# Editing a nanobody against a Lachnospiraceae metal-dependent transcriptional regulator

The target was a metal-dependent transcriptional regulator from Lachnospiraceae.

Target sequence, possibly a single domain: MNITVSKENYLKAILHLKTKNGHVRAVDVAVALGVKKPSVSIAFRKLASGNLIRVHENHEVDLTENGYAIASKINDSYVTFKQFLCSIGVPEEVAEHDACRIEHYLSPESIKGIRGIMTRTAE

Starting nanobody, numbered sequentially along the chain: QVQLVESGGGLVQPGGSLRLSCAASGSISSFLEVGWYRQAPGEQRESVASMFRDGYTRYADSVKGRFTISRDNAKNTVALQMNSLKPEDTAVYYCHAILSEDGYVRHYWGQGTQVTVSS

The two are predicted to dock like this:
């Protein structure tokens, strides 16, 4: 299945909310992403059809292993790029905003390179 | 079902060190992710350090260079070595694990261990 930036944002939000609260429902995701609940319902159907999440009878949502892999990779890109920006003097709020926007487009090779710079510079 | 039990918390002076340990009932080599979170009173729980199945580690900016996560597959434990402790490191520290069960991902938490950094 082809994945979009919007779908990646949903998967990342589900991972975060599951970690934070222990459970995830459509309303929690709607609040976290600033979108309307019907939009979340549509996204959940697409994600479930792609075997990226499971929506249970009690309306709670869990990631599949495939959904976790995508969410985890996106979160890793976010954290790495935010830390890089902060290390070069970017204010934290700006770094968070930019990292959220860029996280979807960073290749594994680019992330590896960024980490390499951060390790050498921090010494 | 996985159970996680933390140990090693306590009271320490600023600049001191502590080593937290997390004993797991399941094989830690099969976890997708394992790590440590902390929560101070009135604050949200935050990630401190994570280790992934492939051995990659990630740290919060606030602890980078001072904390080290490690695992011991023979002892089935995950450790957090905390050096150069500061009062702002005071929190309850939780062991956290993620693994795949029955086609989807499950999260497991320990009960937490208190770390207090104070003069």
């Amino acid at each position: 299945m082809n994945i979009t930036v919007s779908k990646e944002n949903y998967l990342k939000a589900i991972l975060h909310l599951k970690t934070k609260n222990g459970h995830v429902r459509a309303v929690d995701v709607a609040v976290a992403l600033g979108v309307k609940k019907p939009s979340v319902s549509i996204a959940f159907r697409k994600l479930a059809s792609g075997n990226l999440i499971r929506v249970h009878e009690n309306h709670e949502v869990d990631l599949t292993e495939n959904g976790y892999a995508i969410a985890s990779k996106i979160n890793d890109s976010y954290v790495t790029f935010k830390q890089f920006l902060c290390s070069i003097g970017v204010p934290e709020e700006v770094a968070e905003h930019d990292a959220c926007r860029i996280e979807h487009y960073l290749s594994p090779e680019s992330i590896k390179g960024i980490r390499g710079i951060m390790t050498r510079t921090a010494e | 079902q996985v159970q996680l039990v933390e140990s090693g918390g306590g009271l320490v002076q600023p600049g001191g060190s502590l080593r937290l340990s997390c004993a797991a009932s399941g094989s830690i080599s099969s976890f997708l992710e394992v790590g440590w979170y902390r929560q101070a009173p009135g604050e949200q729980r935050e990630s401190v350090a994570s280790m992934f199945r492939d051995g990659y580690t990630r740290y919060a900016d606030s602890v980078k260079g001072r904390f080290t996560i490690s695992r011991d597959n023979a002892k089935n434990t995950v450790a957090l070595q905390m050096n150069s402790l500061k009062p702002e490191d005071t929190a309850v520290y939780y062991c956290h694990a993620i693994l795949s069960e029955d086609g989807y991902v499950r999260h497991y938490w320990g009960q937490g261990t208190q770390v207090t950094v104070s003069s």

All structures and binding outcomes described here were computed rather than measured.

## Step 1: L32A+Y56T

L32A+Y56T was predicted to destabilize the complex severely, so the starting design remained the incumbent. Binder Leu32 in CDR1 had rested against target Glu65 and Tyr68, while Tyr56 in CDR2 had hydrogen-bonded to target Asp76 and Arg115. The variant could not be placed reliably. Shortening both side chains may have removed support, but their effects were not separable.

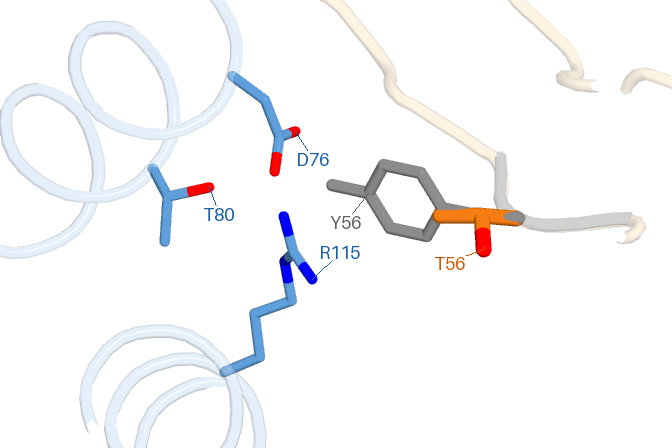
Y56T overlaid on the earlier pose, with the old side chain gray, the new one orange, and target Asp76, Thr80 and Arg115 blue. These views use one predicted model apiece and draw its polar contacts as dashes; only those that persist from model to model count as bonds in the text.

## Step 2: V105P

V105P made the nanobody far less likely to bind, by the model, and was dropped. Val105 in CDR3 had formed a backbone-to-backbone hydrogen bond with target strand residue Leu63 and packed against Leu63 and Tyr68. No dependable pose emerged. Proline lacks an amide hydrogen and restricts the backbone, so it plausibly disrupted this pairing.

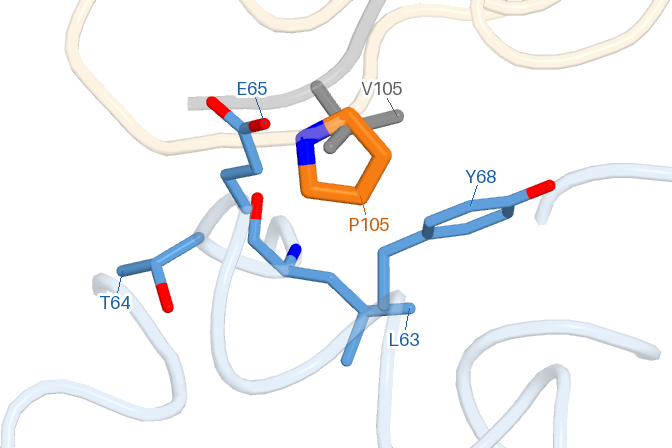
V105P overlaid on the earlier pose beside target Leu63, Thr64, Glu65 and Tyr68.

## Step 3: S100P+Y104E

Predicted binding improved with S100P+Y104E, which became the incumbent. In CDR3, Pro100 only grazed target Glu65, where serine had packed. Binder Tyr104 had lain against target His56 and Asp62; glutamate hydrogen-bonded to that histidine and packed against Arg54 and Asp62, despite sharing the latter's charge. Either the new contacts or a loop stiffened by proline could have helped.

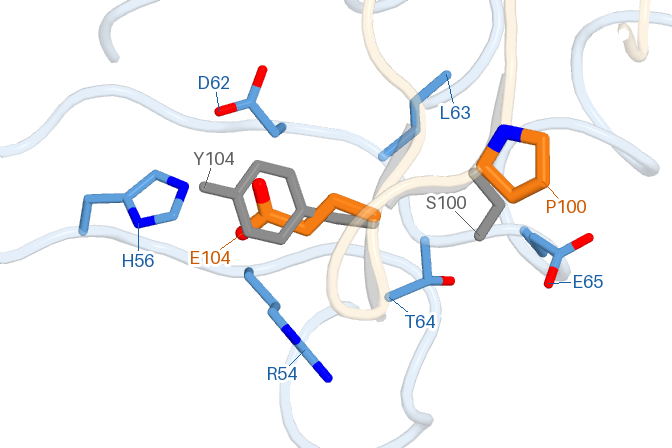
S100P+Y104E with target Arg54, His56, Asp62 and Glu65.

## Step 4: E104I

E104I was predicted to stabilize the complex and was carried forward. Isoleucine gave up the hydrogen bond to target His56 but kept the packing against Arg54 and Asp62. The gain probably came from covering these strand residues without holding a negative charge beside the aspartate.

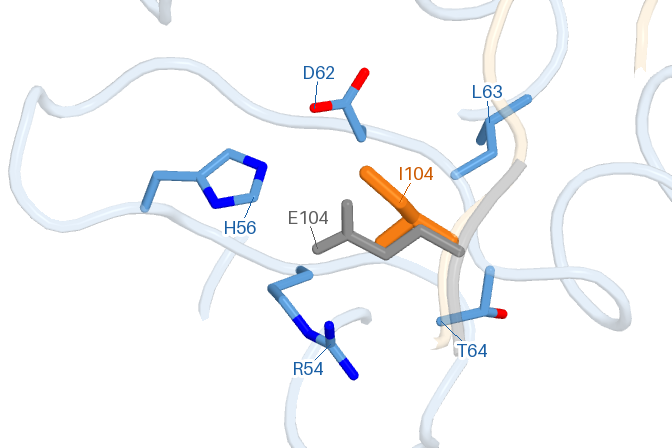
E104I among target Arg54, His56 and Asp62.

## Step 5: R58Q

R58Q left predicted binding essentially unchanged and was not kept. In CDR2, the salt bridge from Arg58 to target helix residue Asp76 became a hydrogen bond, and contact with target Val79 persisted. A neutral polar partner apparently served about as well as a charged one.

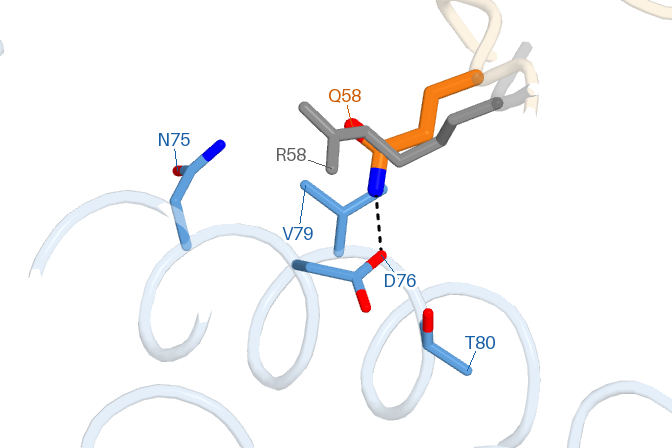
R58Q beside target Asp76 and Val79.

## Step 6: L32M+I104S

The L32M+I104S variant was predicted to bind much more weakly and was discarded. Binder Met32 retained contact with target Tyr68 but lost Glu65. Binder Ser104 merely brushed target Arg54, Asp62 and their neighbors. Serine may have been too small to replace isoleucine's packing, although methionine could also have contributed.

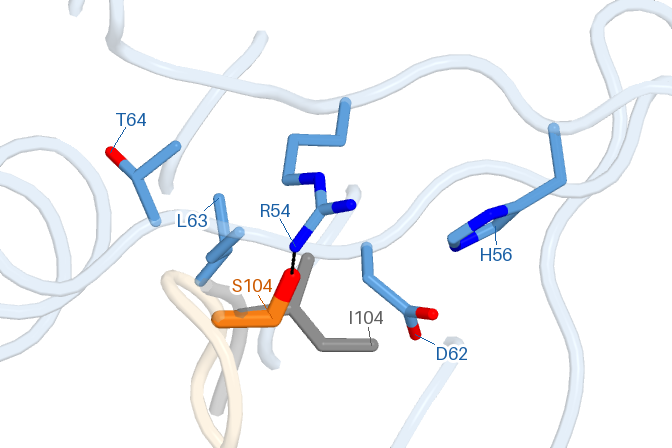
I104S with target Arg54, Asp62, Leu63 and Thr64.

## Step 7: Y56I

With Y56I, the nanobody was about as likely to bind, by the model, and the incumbent stood. Binder Tyr56 had hydrogen-bonded to target Asp76 and Arg115, whereas isoleucine made no lasting contact. Those bonds seemed to add little net benefit, perhaps because water could satisfy the same groups.

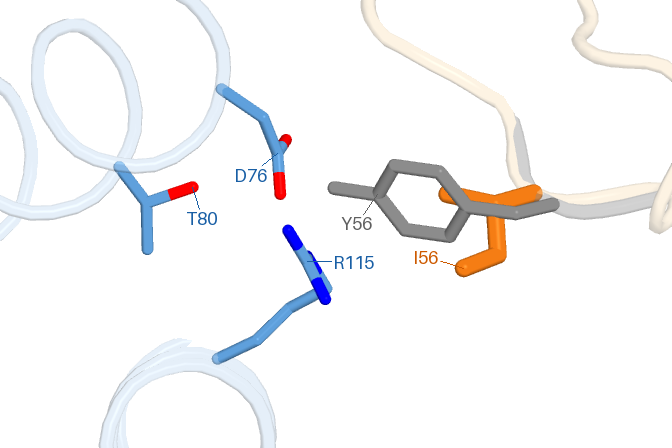
Y56I near target Asp76, Thr80 and Arg115.

## Step 8: Y56W

Y56W made no appreciable difference to predicted binding and was set aside. Tryptophan kept a hydrogen bond to target Asp76 and lay against Arg115, though it no longer hydrogen-bonded to the arginine. Elsewhere, binder Asp61 came near the like-charged target Glu92. The larger ring brought no evident advantage.

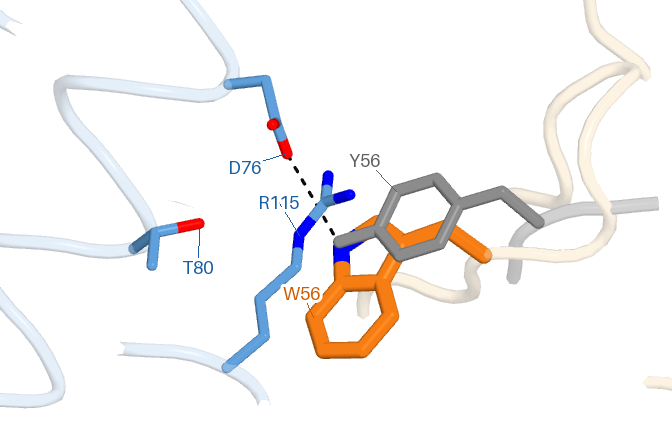
Y56W near target Asp76, Thr80 and Arg115.

## Step 9: L32T+I104V

L32T+I104V was predicted to impair binding and was rejected. Binder Thr32 still met target Tyr68 but no longer Glu65. Binder Val104 preserved packing against target Arg54 and Asp62 and added Leu63. Both edits reduced hydrophobic bulk, and the contacts did not establish which mattered.

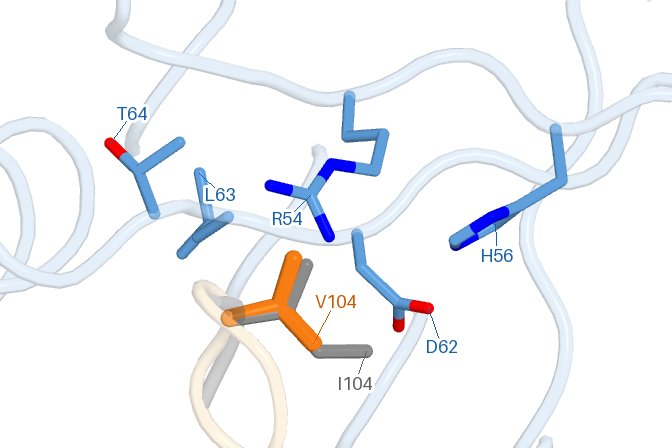
I104V with target Arg54, Asp62 and Leu63.

## Step 10: Y59E+V105K

Predicted binding was sharply reduced by Y59E+V105K, and the incumbent stayed. The nanobody adopted a different pose, in which CDR2 residue 59 lost its backbone hydrogen bond to target Gln83. Binder residue 105 left target Leu63, Glu65 and Tyr68. Its lysine instead formed a salt bridge with target Glu103 and hydrogen bonds to target Asn9, His104 and the Cys100 backbone. A long, charged side chain may have fitted valine's site poorly, though neither edit was tested alone.

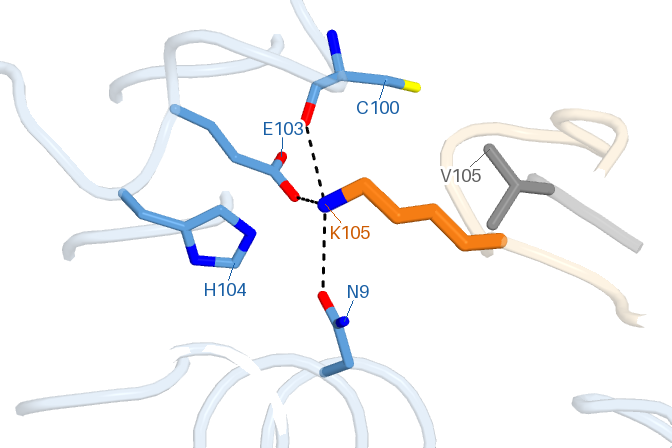
V105K, with the old binder overlaid on the new pose, near target Asn9, Cys100, Glu103 and His104.

## Step 11: Y56W+R58A

Y56W+R58A was predicted to destabilize the complex and was not retained. Binder Trp56 and Ala58 still packed against target Arg115 and Val79, respectively, but neither bonded to Asp76. Binder Asp61 gained a salt bridge to target Lys82 while approaching Glu92. Because Y56W alone had been neutral, the comparison implicated R58A in this background, probably through leaving target Asp76 without a polar partner.

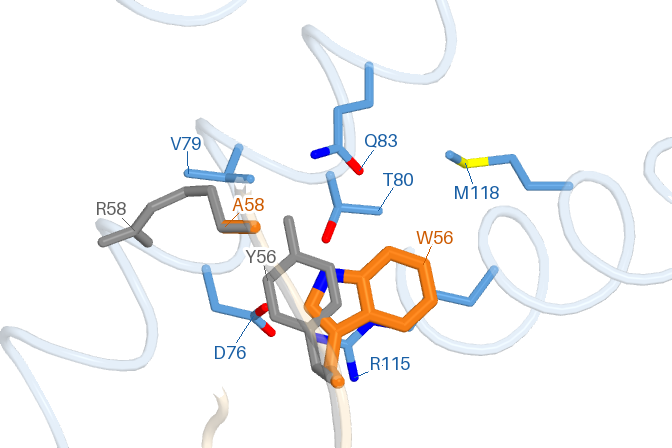
Y56W+R58A, with the old binder overlaid on the new pose, near target Asp76, Val79 and Arg115.

## Step 12: Y56H+R58Q

The Y56H+R58Q variant was predicted to bind more tightly and became the incumbent. Binder His56 and Gln58 both hydrogen-bonded to target Asp76 and kept the packing against Arg115 and Val79, respectively. The former salt bridge to Asp76 and hydrogen bond to Arg115 were gone. Since R58Q alone had changed little, histidine appeared to help, at least alongside glutamine. The contacts did not reveal why.

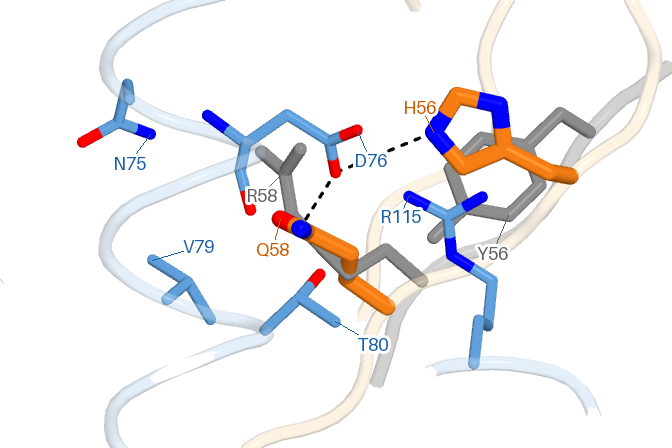
Y56H+R58Q with target Asp76, Val79 and Arg115.

## Step 13: L32V

Predicted binding held roughly steady with L32V, which was not adopted. Valine kept contact with target Tyr68 and lost Glu65, while binder Asp61 paired with target Lys82 and neared Glu92. Leucine's contact with Glu65 thus looked dispensable, making its loss a doubtful explanation for steps 6 and 9.

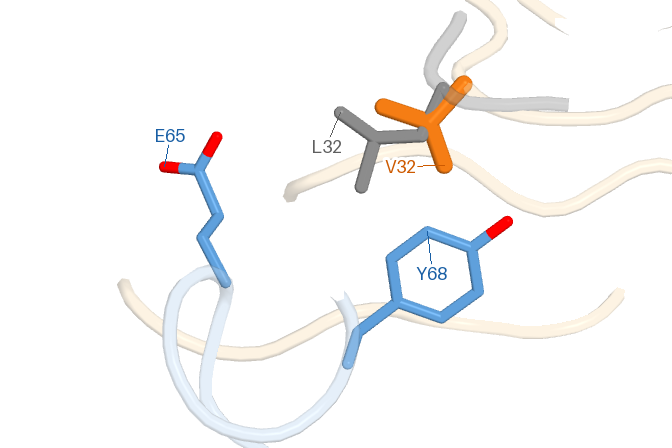
L32V beside target Glu65 and Tyr68.

## Step 14: Y59V+H107T

Y59V+H107T made binding less likely, by the model, and was dropped. Binder Val59 preserved the backbone hydrogen bond to target Gln83. In CDR3, His107 had rested on target helix residues Lys18 and Thr19, but threonine scarcely reached Lys18. Binder Val105 also stopped packing against target Leu63. These losses suggested a loosened CDR3, without excluding a cost from Y59V.

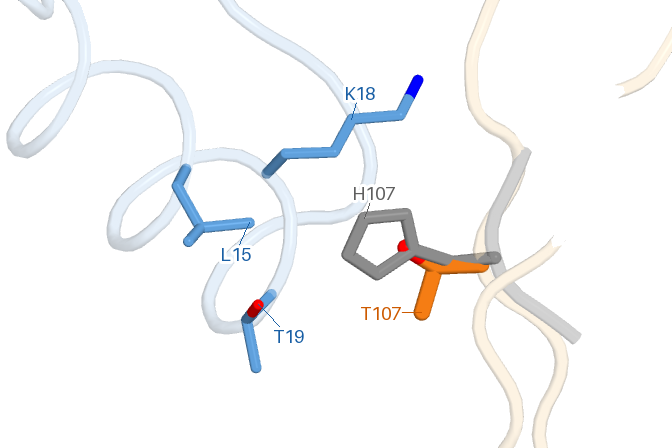
H107T near target Leu15, Lys18 and Thr19.

## Step 15: F52Y+P100V

F52Y+P100V was predicted to impair binding greatly, leaving the incumbent in place. Phe52 in CDR2 had skimmed target Tyr68 and Ser72, and tyrosine touched Tyr68 and Asn75 just as lightly. Binder Val100 packed against target Glu65, as proline did in the incumbent. Such small contact changes did not explain the large decline.

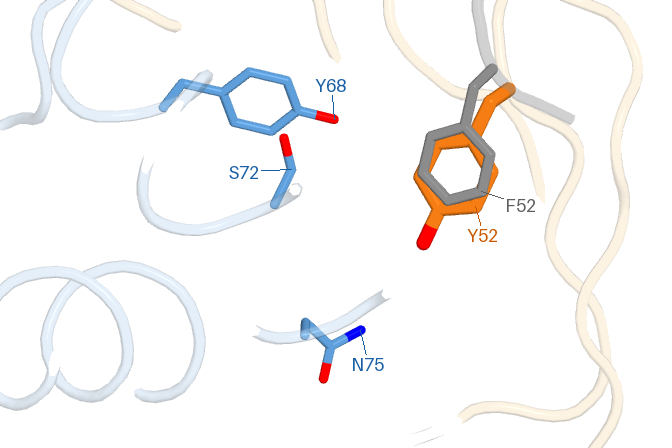
F52Y near target Tyr68, Ser72 and Asn75.

## Step 16: Y59F

Y59F was predicted to leave the complex about as stable and was not carried forward. The hydrogen bond to target Gln83 survived, as expected for a bond made through the binder's backbone. The tyrosine hydroxyl appeared unnecessary.

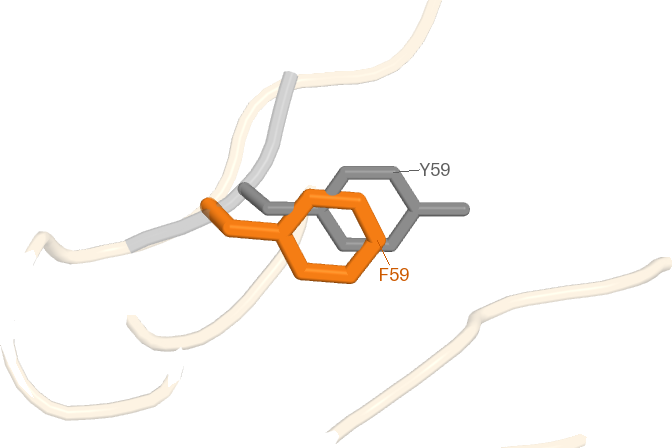
Y59F, with no target residue close enough to be drawn.

## Step 17: F52I+R53Y

The model predicted far weaker binding for F52I+R53Y, which was discarded. In CDR2, Phe52 had made only glancing contacts, while Arg53 had formed a salt bridge with target Glu65. The variant's placement was too uncertain to interpret. Losing the charge pair or altering the loop's shape could each have been responsible.

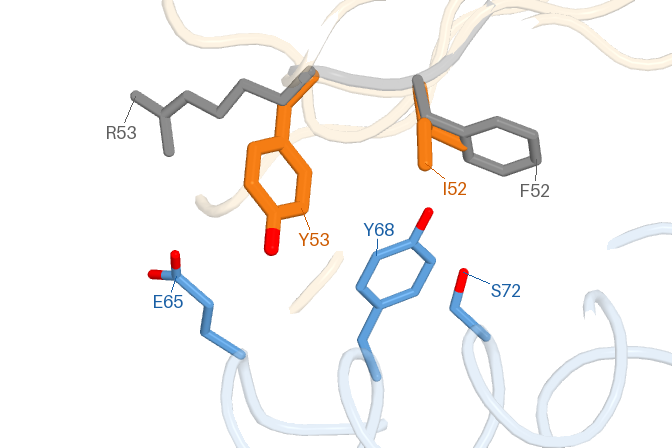
F52I+R53Y overlaid on the earlier pose beside target Glu65, Tyr68 and Ser72.

## Step 18: P100A+G103S

P100A+G103S reduced predicted binding and was rejected. In CDR3, Ala100 maintained packing against target Glu65, and Ser103 formed a backbone-to-backbone hydrogen bond with it, where glycine had made only faint contact. Binder Asp61 and Arg106 gained salt bridges to target Lys82 and Asp62, respectively, although Asp61 also approached target Glu92. Meanwhile, binder Leu32 lost its packing against target Glu65, as did binder Val105 against target Leu63. The loop may have shifted at a cost the new bonds could not repay.

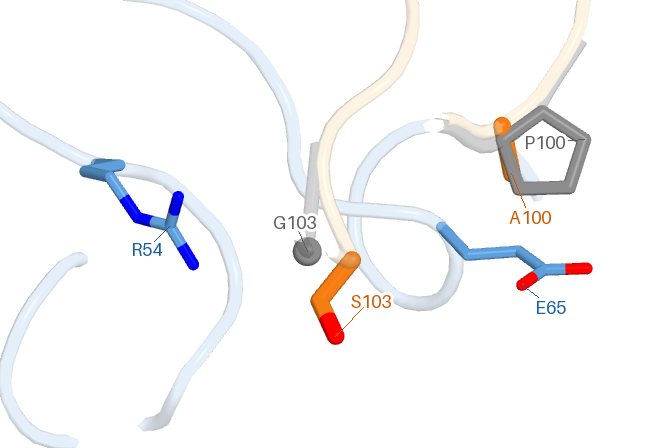
P100A+G103S with target Arg54 and Glu65.

## Final design: Y56H+R58Q+S100P+Y104I

The best design was the incumbent from step 12, which also carried S100P from step 3 and Ile104 from step 4. It was predicted to bind much more tightly than the starting nanobody, with a confidently modelled interface.

Final sequence: QVQLVESGGGLVQPGGSLRLSCAASGSISSFLEVGWYRQAPGEQRESVASMFRDGHTQYADSVKGRFTISRDNAKNTVALQMNSLKPEDTAVYYCHAILPEDGIVRHYWGQGTQVTVSS

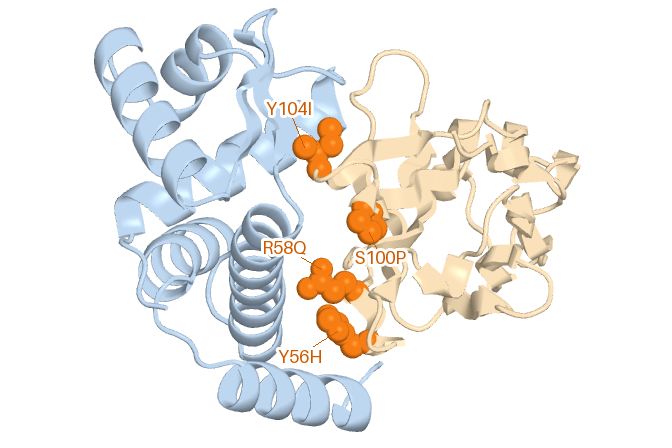
The final complex, with the target pale blue, the binder pale orange and the side chains that differ from the start as orange spheres.

## What the predictions favored

Along the target's strands, the predictions favored hydrophobic CDR3 residues. Binder Val105 paired its backbone with target Leu63, and Ile104 covered target Arg54 and Asp62, where it outperformed glutamate. Binder Pro100 lay against target Glu65, though its contribution was never isolated.

On the helices, they favored polar partners for target Asp76, best supplied by binder His56 and Gln58 together. Binder Leu32, Glu33 and Ile98 surrounded target Tyr68, and binder Arg53 paired with target Glu65. Binder Tyr37, His107 and Trp109 met target Thr19, while binder Asp61, Lys64 and the Tyr59 backbone held target Gln83. Valine was tolerated at binder position 32, and phenylalanine at 59.

The predictions argued against proline at binder position 105, a negative charge at 104, and leaving target Asp76 unpartnered. With less certainty, because the edits came in pairs, they also disfavored lysine at 105, smaller side chains at 104 or 107, and the replacements tried for binder Phe52, Arg53, Pro100 and Gly103. Preserving CDR3 packing generally fared better in the model than gaining polar contacts at its expense.